# Editing an antibody against a DUF1579 protein

The target is a DUF1579 domain-containing protein from Micrococcales.

Target sequence: MSVVDHLSPMRGQWHGTNRLRLMPTDDYQASTATAAIAVTAVRFVSIAYTWSDGDAPQDGLILVGGDADSASGVWQDSWHTGPTWMTFSGGIGQDDVLRLTGSYPAESGPDWGWHIHIRPQDATITMHNLVPGQEPYQVVELALESVG

Starting antibody Fv, numbered sequentially along each chain: VH: DVQLQESGPSLVKPSQTLSLTCSVTGDSYSSYKWSWIRKFPGNRLEYMGYVSFFIGTEYNPSLKSRISITRDTSKNQYYLDLNSVTTEDTATYYCANKYLDYWGQGTLVTVSA VL: DIVLTQSPATLSVTPGNSVSLSCRASQSVEDRFHWYQQKSHESPRLLIKYASKSASGIPSRFRGRGRGTRFRLSINSVETEDFGMYFCQQDLEFPPTFGGGTKLEIK

Predicted complex (target, then binder):
């Protein structure tokens, strides 16, 4: 099964809510979100989304492709990634969740992990931070509702 | 209220590293992105860069090989290191949040032999 | 880098009168455009964000207008505490850049 086929229920225009927290003990801060999800270059799904940090508009792009056991993707977000983008690898689990794993440099010590989970069954994308030696925790939830 | 305070030496010799600290006090902040800006004699402002809590750090390309902005979130402190300074780096240095709506009071750093 | 050109460099005004400051961008910055005030020996203070929205605590006599490449800051009935430097700033493209400033001084 290809990633394109797996994510086909998510194609289209979406409204939703983005929730962001920095630490596991923080409350989430919510903002209105939109997403446009489409097939691009035949074998890829593009997820172009918007959110905001208070008054400050933000946007991002996830581009993902491959097969259930060999998925890959890239991500850039105006708030999260700065001038770089992140690359990811992963696959689709038995629970039908596409899980992408990547890493980024920490200020000191080993790289930290950043995981993206895409759930076509409920049109939800979550992102998780992993400090080595600690349990992963959810930082972002983009919950897509209604098709625009 | 959130307050930002710059600290560090007011005089630095050419070729040395300028190191400044920004201390943040007050209540918690929804944005964890912190910037350094400098104002040269003659009122020219230059955005130097920012550091983020998680992934991104971005520096003005004019400074990219000389600048490092780092953080210690346990101390609520943010640091500027500018290497290989010259007299042209004489300026008032400010820390601020990413959206530039909270600024420190500024600290004048003179680069002189 | 996006160059912001402010005019005039200096405005002399009698308190009670109104003024308008201009800023032009070398390319469109949409509404990612902000105005700051800096008085002597103080830090910059955000006045107007996103071209036309007042920052918290800013008196209503300060108004911003514009989109794209041309922006204006109006100050109706200038008060004595308004004298100082005014800077425009864009943040559409990194690095954020500032204009060269307009000095508002007593006539």
């Amino acid at each position: 099964m290809s990633v394109v086929d797996h994510l086909s229920p998510m194609r289209g225009q979406w409204h939703g809510t983005n929730r962001l927290r920095l630490m596991p003990t923080d409350d989430y801060q919510a903002s209105t979100a939109t997403a446009a999800i489409a097939v691009t270059a035949v074998r890829f799904v593009s997820i172009a989304y918007t959110w905001s940090d208070g008054d400050a508009p933000q946007d991002g792009l996830i581009l993902v492709g491959g097969d259930a056991d060999s998925a890959s993707g890239v991500w850039q977000d105006s708030w999260h990634t700065g001038p770089t983008w992140m690359t990811f690898s992963g696959g689709i689990g038995q629970d039908d969740v596409l899980r992408l794993t990547g890493s980024y440099p920490a200020e000191s010590g080993p790289d930290w992990g950043w995981h993206i989970h895409i759930r076509p069954q409920d049109a939800t994308i979550t992102m998780h931070n992993l400090v080595p030696g600690q349990e992963p925790y959810q930082v972002v939830e983009l919950a897509l509702e209604s098709v625009g | 209220d959130v307050q930002l305070q710059e600290s560090g030496p007011s005089l630095v010799k050419p070729s040395q590293t300028l190191s400044l600290t920004c201390s943040v006090t007050g209540d918690s902040y929804s944005s964890y992105k912190w910037s350094w800006i400098r104002k040269f004699p003659g009122n020219r402002l230059e955005y130097m860069g920012y550091v983020s809590f998680f992934i991104g750090t971005e520096y003005n390309p004019s400074l990219k090989s000389r600048i490092s902005i780092t953080r210690d979130t346990s101390k609520n402190q943010y640091y500027l290191d500018l290497n290989s300074v010259t007299t042209e780096d004489t300026a008032t240095y400010y820390c601020a949040n990413k959206y530039l709506d909270y600024w420190g009071q500024g600290t004048l750093v003179t680069v002189s032999a | 880098d996006i160059v912001l050109t402010q005019s005039p460099a200096t405005l002399s005004v009698t308190p009670g009168n109104s003024v308008s400051l201009s800023c032009r961008a070398s390319q469109s910055v949409e509404d990612r455009f902000h105005w700051y005030q800096q008085k002597s020996h103080e830090s910059p203070r955000l006045l107007i964000k996103y071209a036309s929205k007042s920052a918290s605590g800013i008196p209503s006599r300060f108004r911003g207008r514009g989109r794209g490449t041309r922006f204006r800051l109006s100050i109706n009935s200038v008060e004595t505490e308004d004298f100082g430097m005014y800077f425009c700033q864009q943040d559409l493209e990194f690095p954020p850049t500032f204009g060269g400033g307009t000095k508002l001084e007593i006539k």

All structures and binding effects here are computed predictions rather than experimental measurements.

## Mutant 1

The first mutant changes H:Val51 to Met in CDR-H2 and H:Tyr99 to Leu in CDR-H3 (H: and L: mark the heavy and light chains; unprefixed residues are the target's). Predicted binding is much weaker than for the starting design, which is retained.

H:Val51 has no lasting target contact, whereas H:Tyr99 hydrogen-bonds to Asp53 and Gln58 and lies against Asp53 and Ala56. A leucine side chain cannot make those bonds, but the mutant cannot be placed reliably on the target, and either edit could be responsible.

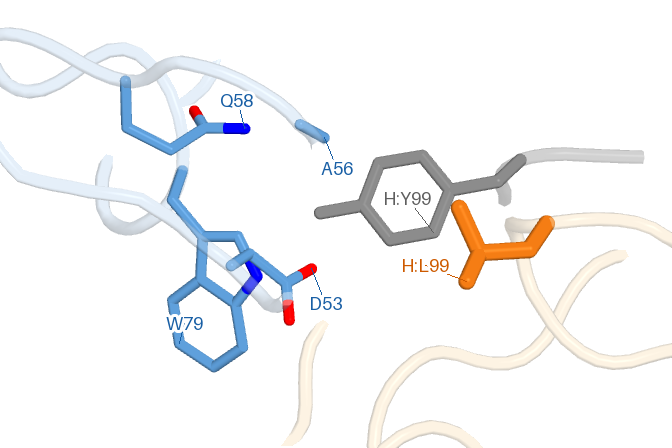
H:Tyr99 to Leu beside Asp53, Ala56, Gln58 and Trp79, with the old side chain gray, the new one orange and target residues blue. Only one of the repeated predictions is pictured each time, with dashes for its possible hydrogen bonds; the description keeps to bonds found in a majority of the models.

## Mutant 2

Changing H:Phe54 to Pro in CDR-H2 strengthens predicted binding, and this becomes the best design so far.

The phenylalanine touches Leu22, Trp114, Asn129 and Val139; proline instead nestles among the rings of Trp75, His80, Tyr104 and Trp114. H:Ser52 gains a hydrogen bond to the Trp79 backbone as H:Lys33 loses one, and the H:Phe53 backbone bonds to His80. Although contacts with Met23 and between H:Ile55 and Trp75 disappear, the compact, rigid proline probably seats the loop better.

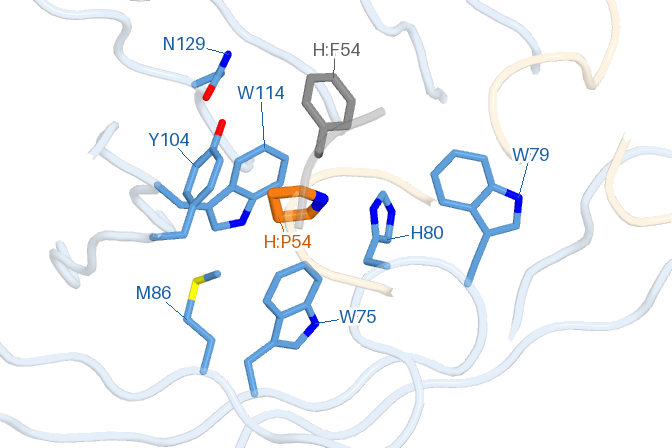
H:Phe54 to Pro among Trp75, His80, Tyr104 and Trp114.

## Mutant 3

Two CDR-H1 edits, H:Tyr29 to Arg and H:Lys33 to Ser, give stronger predicted binding. Both are carried forward.

The tyrosine has no persistent contact, while arginine brushes Asp27 and Gln29, bringing positive charge toward an acidic loop. Serine keeps the lysine's contact with Trp79, and H:Ser52 now packs there too, although framework H:Arg71 leaves Leu22. Better charge matching or less crowding around Trp79 could explain the gain.

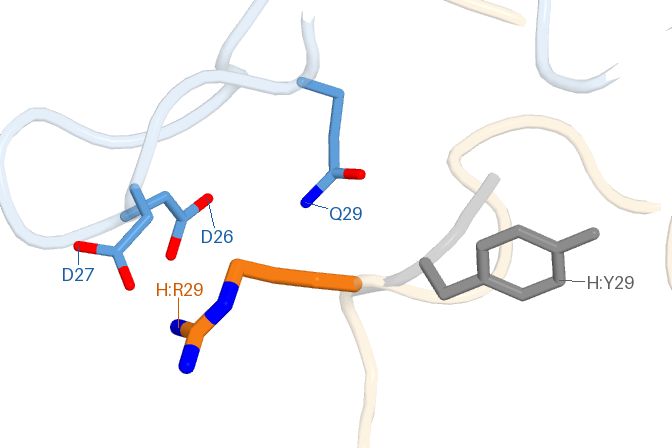
H:Tyr29 to Arg near Asp26, Asp27 and Gln29.

## Mutant 4

With H:Phe53 to Trp and H:Ile55 to Tyr, both in CDR-H2, predicted binding is far weaker than for the best design so far, so neither is kept.

H:Phe53 fits among Leu22, Trp79, Trp114, Asn129 and Val139; tryptophan trades Trp114 and Val139 for Trp112. H:Ile55 touches Thr81, Met86 and Tyr104; tyrosine keeps only Tyr104 and adds Pro105. Backbone bonds to His80 survive, but the two larger rings together seem to overfill the site.

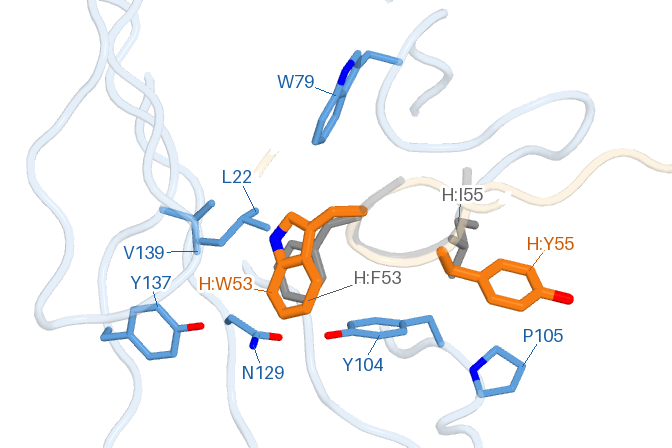
H:Phe53 to Trp and H:Ile55 to Tyr with Leu22, Trp79, Tyr104, Pro105, Asn129 and Val139.

## Mutant 5

Combining H:Arg29 to Lys with H:Ser52 to Lys weakens predicted binding sharply, and the pair is discarded.

No dependable bound arrangement emerges. The first edit preserves the charge near Asp27, while the second puts a long side chain where a small hydroxyl bonds to the Trp79 backbone. Crowding at H:52 is the likelier cause, though it is not tested alone.

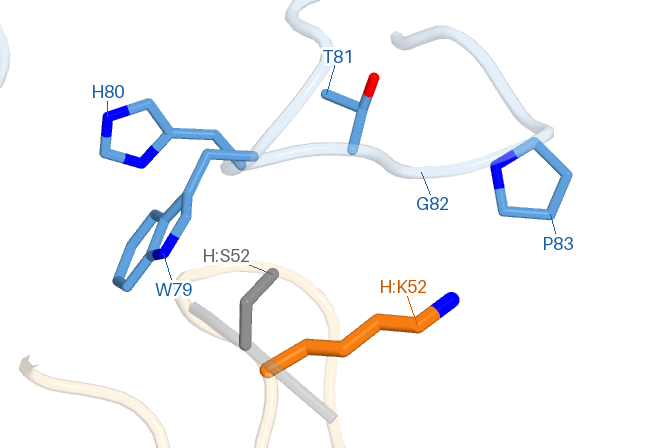
H:Ser52 to Lys beside Trp79, His80 and Thr81.

## Mutant 6

H:Ile55 to Val with H:Tyr99 to His leaves predicted binding about the same, and the best design so far stands.

Valine preserves isoleucine's packing and its backbone bond with His80. Histidine loses tyrosine's bond to Gln58 but still bonds to Asp53 and touches Ala56, suggesting that the Gln58 bond is dispensable.

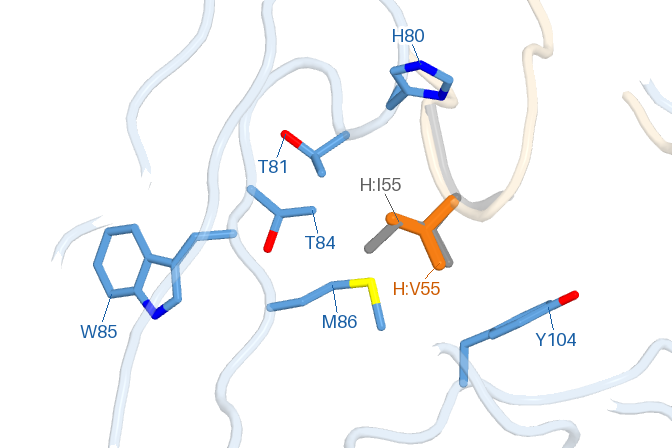
H:Ile55 to Val near His80, Thr81, Met86 and Tyr104.

## Mutant 7

The single edit H:Ile55 to Phe makes predicted binding weaker and is dropped.

The ring still reaches Thr81, Met86 and Tyr104, but the backbone hydrogen bond with His80 is gone. Accommodating the extra bulk may push the loop out of position.

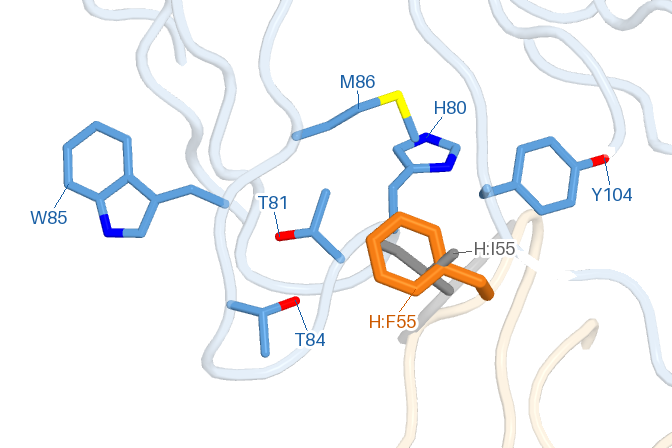
H:Ile55 to Phe near His80, Thr81, Met86 and Tyr104.

## Mutant 8

Changing H:Ile55 to His also gives weaker predicted binding, so isoleucine stays.

This time the His80 bond holds, but the side chain leaves Thr81 and Met86 to lie against Tyr104 and Pro105, as tyrosine does. Losing the bond therefore cannot explain both results; a flat ring seems to fit poorly here.

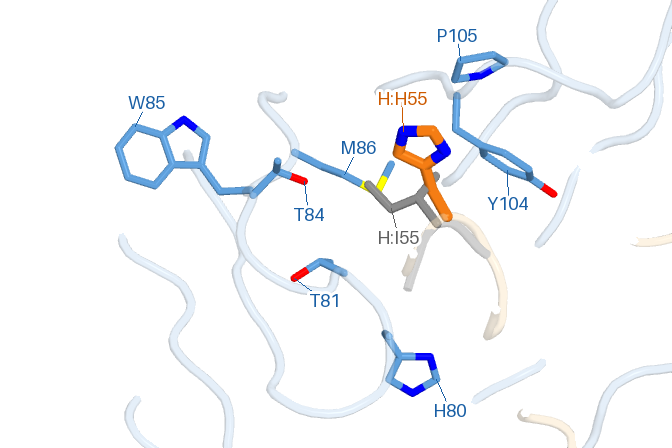
H:Ile55 to His with His80, Thr81, Met86, Tyr104 and Pro105.

## Mutant 9

When H:Glu58 to Val is made in CDR-H2, predicted binding becomes much weaker. Glutamate is retained.

Both side chains rest against Pro83, so the contacts do not explain the loss. Glutamate's charge or its influence on loop shape may matter.

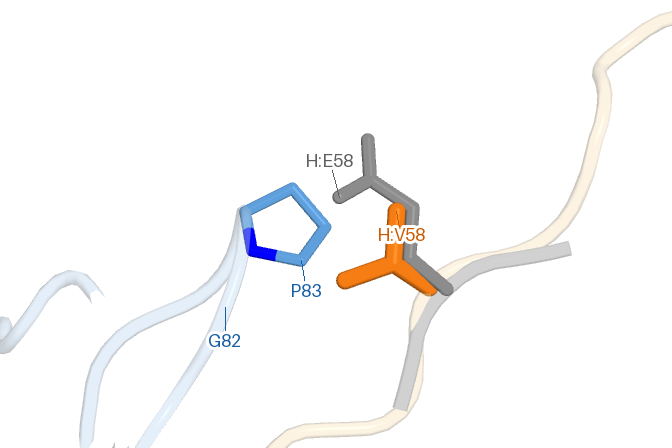
H:Glu58 to Val beside Gly82 and Pro83.

## Mutant 10

Pairing H:Ser52 to Ile with H:Ile55 to Asn yields far weaker predicted binding, and both are set aside.

Isoleucine at H:52 cannot make serine's bond to Trp79 and shifts to His80 and Thr81. Asparagine keeps only the Tyr104 contact, and both H:55 and H:Gly56 lose their backbone bonds with His80. H:Ser33 and H:Phe53 also leave Trp79. Despite a new bond from H:Lys98 to the Ser78 backbone, the loop appears dislodged.

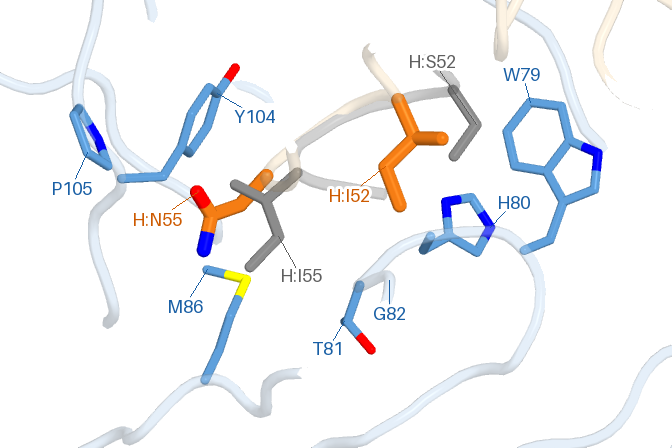
H:Ser52 to Ile and H:Ile55 to Asn with Trp79, His80, Thr81, Met86 and Tyr104.

## Mutant 11

This mutant carries H:Tyr32 to Phe in CDR-H1 and H:Glu58 to Met. Its predicted binding is much weaker, and it goes no further.

Phenylalanine keeps Leu20, Leu22 and Trp79 but exchanges Arg21 for Gln29, while methionine only grazes Pro83. Removing glutamate may suffice to explain the drop, as in mutant 9, so the value of tyrosine's hydroxyl remains uncertain.

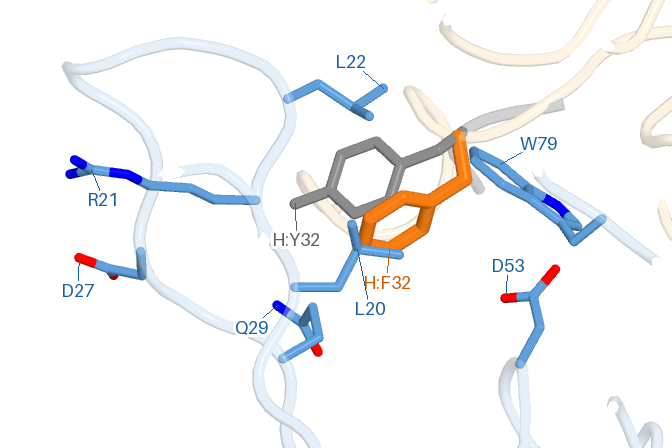
H:Tyr32 to Phe among Leu20, Arg21, Leu22, Gln29 and Trp79.

## Mutant 12

After H:Ile55 to Ser and H:Tyr99 to Asn, predicted binding is essentially unchanged, and the pair is not adopted.

Serine gives up isoleucine's packing but keeps the backbone bond with His80. Asparagine replaces tyrosine's contacts with a bond to the Asp53 backbone, and L:Tyr50 gains contact with Asp55. Packing at H:55 may be optional, although the edits could be offsetting each other.

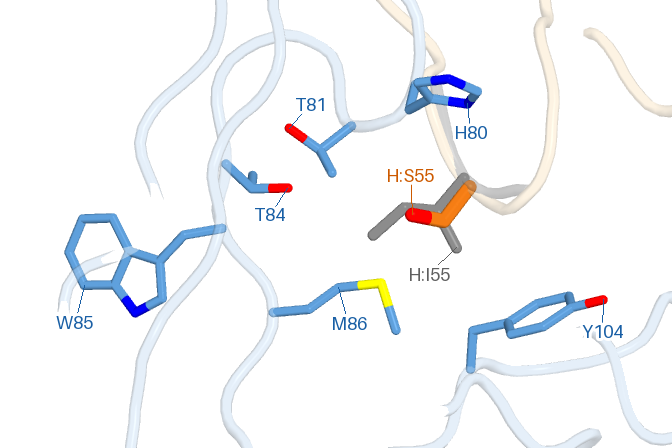
H:Ile55 to Ser near His80, Thr81, Met86 and Tyr104.

## Mutant 13

H:Phe53 to Leu, together with L:Tyr50 to Glu in CDR-L2, weakens predicted binding. Neither edit is kept.

Leucine holds Leu22, Trp114 and Val139 but no longer reaches Trp79 or Asn129. L:Tyr50 lightly touches Asp55 and Ala56; glutamate grazes only Asp55, placing like charges together. Lost packing and repulsion are both plausible causes.

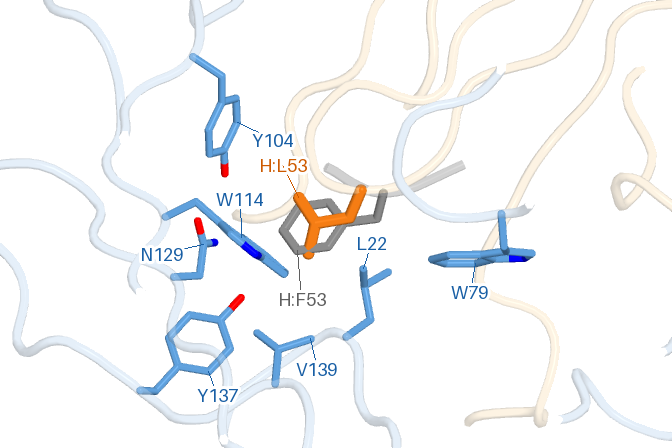
H:Phe53 to Leu among Leu22, Trp79, Trp114, Asn129 and Val139.

## Mutant 14

With H:Pro54 to Leu and H:Ile55 to Tyr, predicted binding is far weaker, and the best design so far is unchanged.

The mutant has no trustworthy placement, so its contacts are unknown. It removes proline from the aromatic pocket and again puts a ring at H:55; either could unsettle the loop.

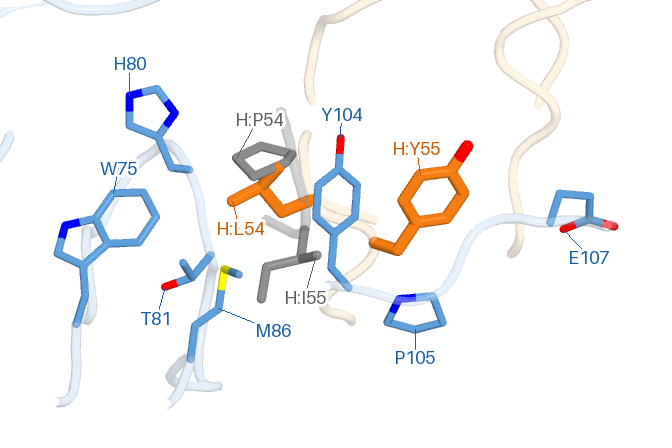
H:Pro54 to Leu and H:Ile55 to Tyr near Trp75, His80, Met86 and Tyr104.

## Mutant 15

Combining H:Tyr99 to Asn with L:Tyr50 to Trp produces stronger predicted binding and a new best design so far.

Asparagine gives up Gln58 and Ala56 but hydrogen-bonds to both the side chain and backbone of Asp53. Where L:Tyr50 only skims the target, tryptophan lies across Asp55, Ala56 and Pro57 and bonds to Asp55. Both can donate hydrogen bonds, which suits this acidic turn, but neither is tested alone.

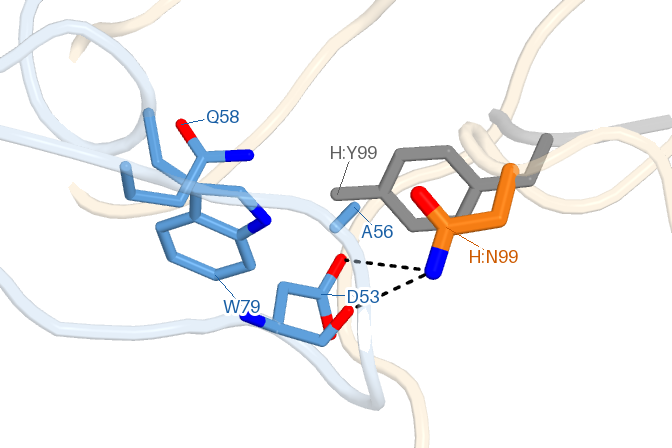
H:Tyr99 to Asn beside Asp53, Ala56, Gln58 and Trp79.

## Mutant 16

H:Ser30 to Asp in CDR-H1 makes little difference to predicted binding and is not retained.

Serine only brushes Gln29; aspartate does the same and also grazes Asp53. Such peripheral contacts probably contribute little.

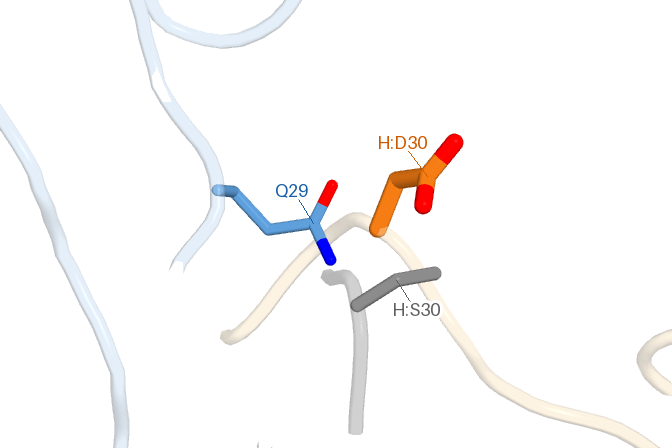
H:Ser30 to Asp beside Gln29.

## Mutant 17

Changing H:Ser30 to Pro leaves predicted binding about level, so serine remains.

Proline sits more closely against Gln29, but H:Arg29 loses its packing on Asp26. The two effects may cancel.

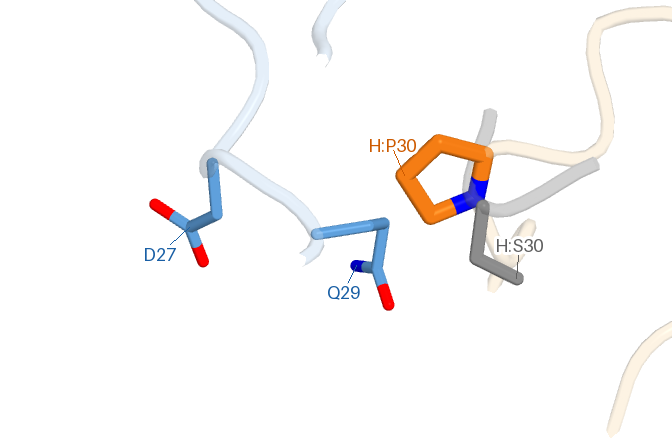
H:Ser30 to Pro near Asp27 and Gln29.

## The resulting design

Mutant 15 is the best overall, with much stronger predicted binding than the start and a confidently modelled interface. It carries H:Tyr29 to Arg, H:Lys33 to Ser, H:Phe54 to Pro, H:Tyr99 to Asn and L:Tyr50 to Trp.

Final sequence: VH: DVQLQESGPSLVKPSQTLSLTCSVTGDSRSSYSWSWIRKFPGNRLEYMGYVSFPIGTEYNPSLKSRISITRDTSKNQYYLDLNSVTTEDTATYYCANKNLDYWGQGTLVTVSA VL: DIVLTQSPATLSVTPGNSVSLSCRASQSVEDRFHWYQQKSHESPRLLIKWASKSASGIPSRFRGRGRGTRFRLSINSVETEDFGMYFCQQDLEFPPTFGGGTKLEIK

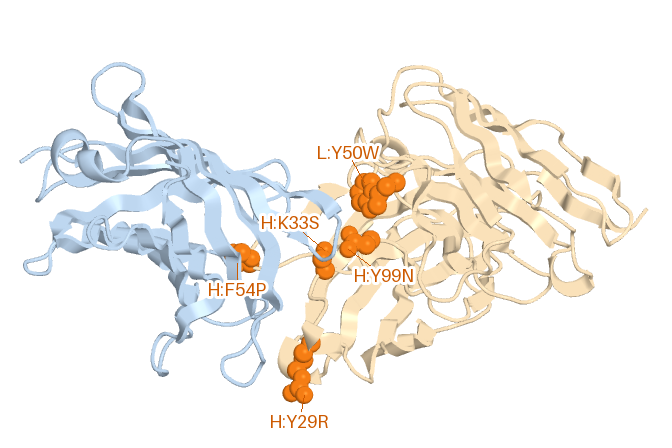
The final complex, with the target pale blue, the antibody pale orange and side chains that differ from the start as orange spheres.

## What this target wants

The predictions favor a closely fitted CDR-H2: a small hydroxyl at H:52 bonding to the Trp79 backbone, phenylalanine at H:53 between Leu22 and Trp114, and proline at H:54 in the aromatic pocket. A modest side chain at H:55 suits the site, where the backbones of H:53, H:55 and H:56 bond to His80. Beside this loop, H:Tyr32 and H:Ser33 cover Trp79.

Around that core, the models favor positive charges and hydrogen-bond donors facing the target's aspartates. In the final design, H:Arg29 and framework L:Lys49 form salt bridges with Asp26 and Asp55 respectively, H:Asn99 bonds to Asp53, and L:Trp50 covers the Asp55 turn. H:30 tolerates both substitutions tried.

The clearest predicted penalties come from rings at H:55 and from replacing H:Glu58. Bulk at H:52, resizing H:Phe53 and negative charge at L:50 also look worth avoiding, although that evidence comes only from paired edits.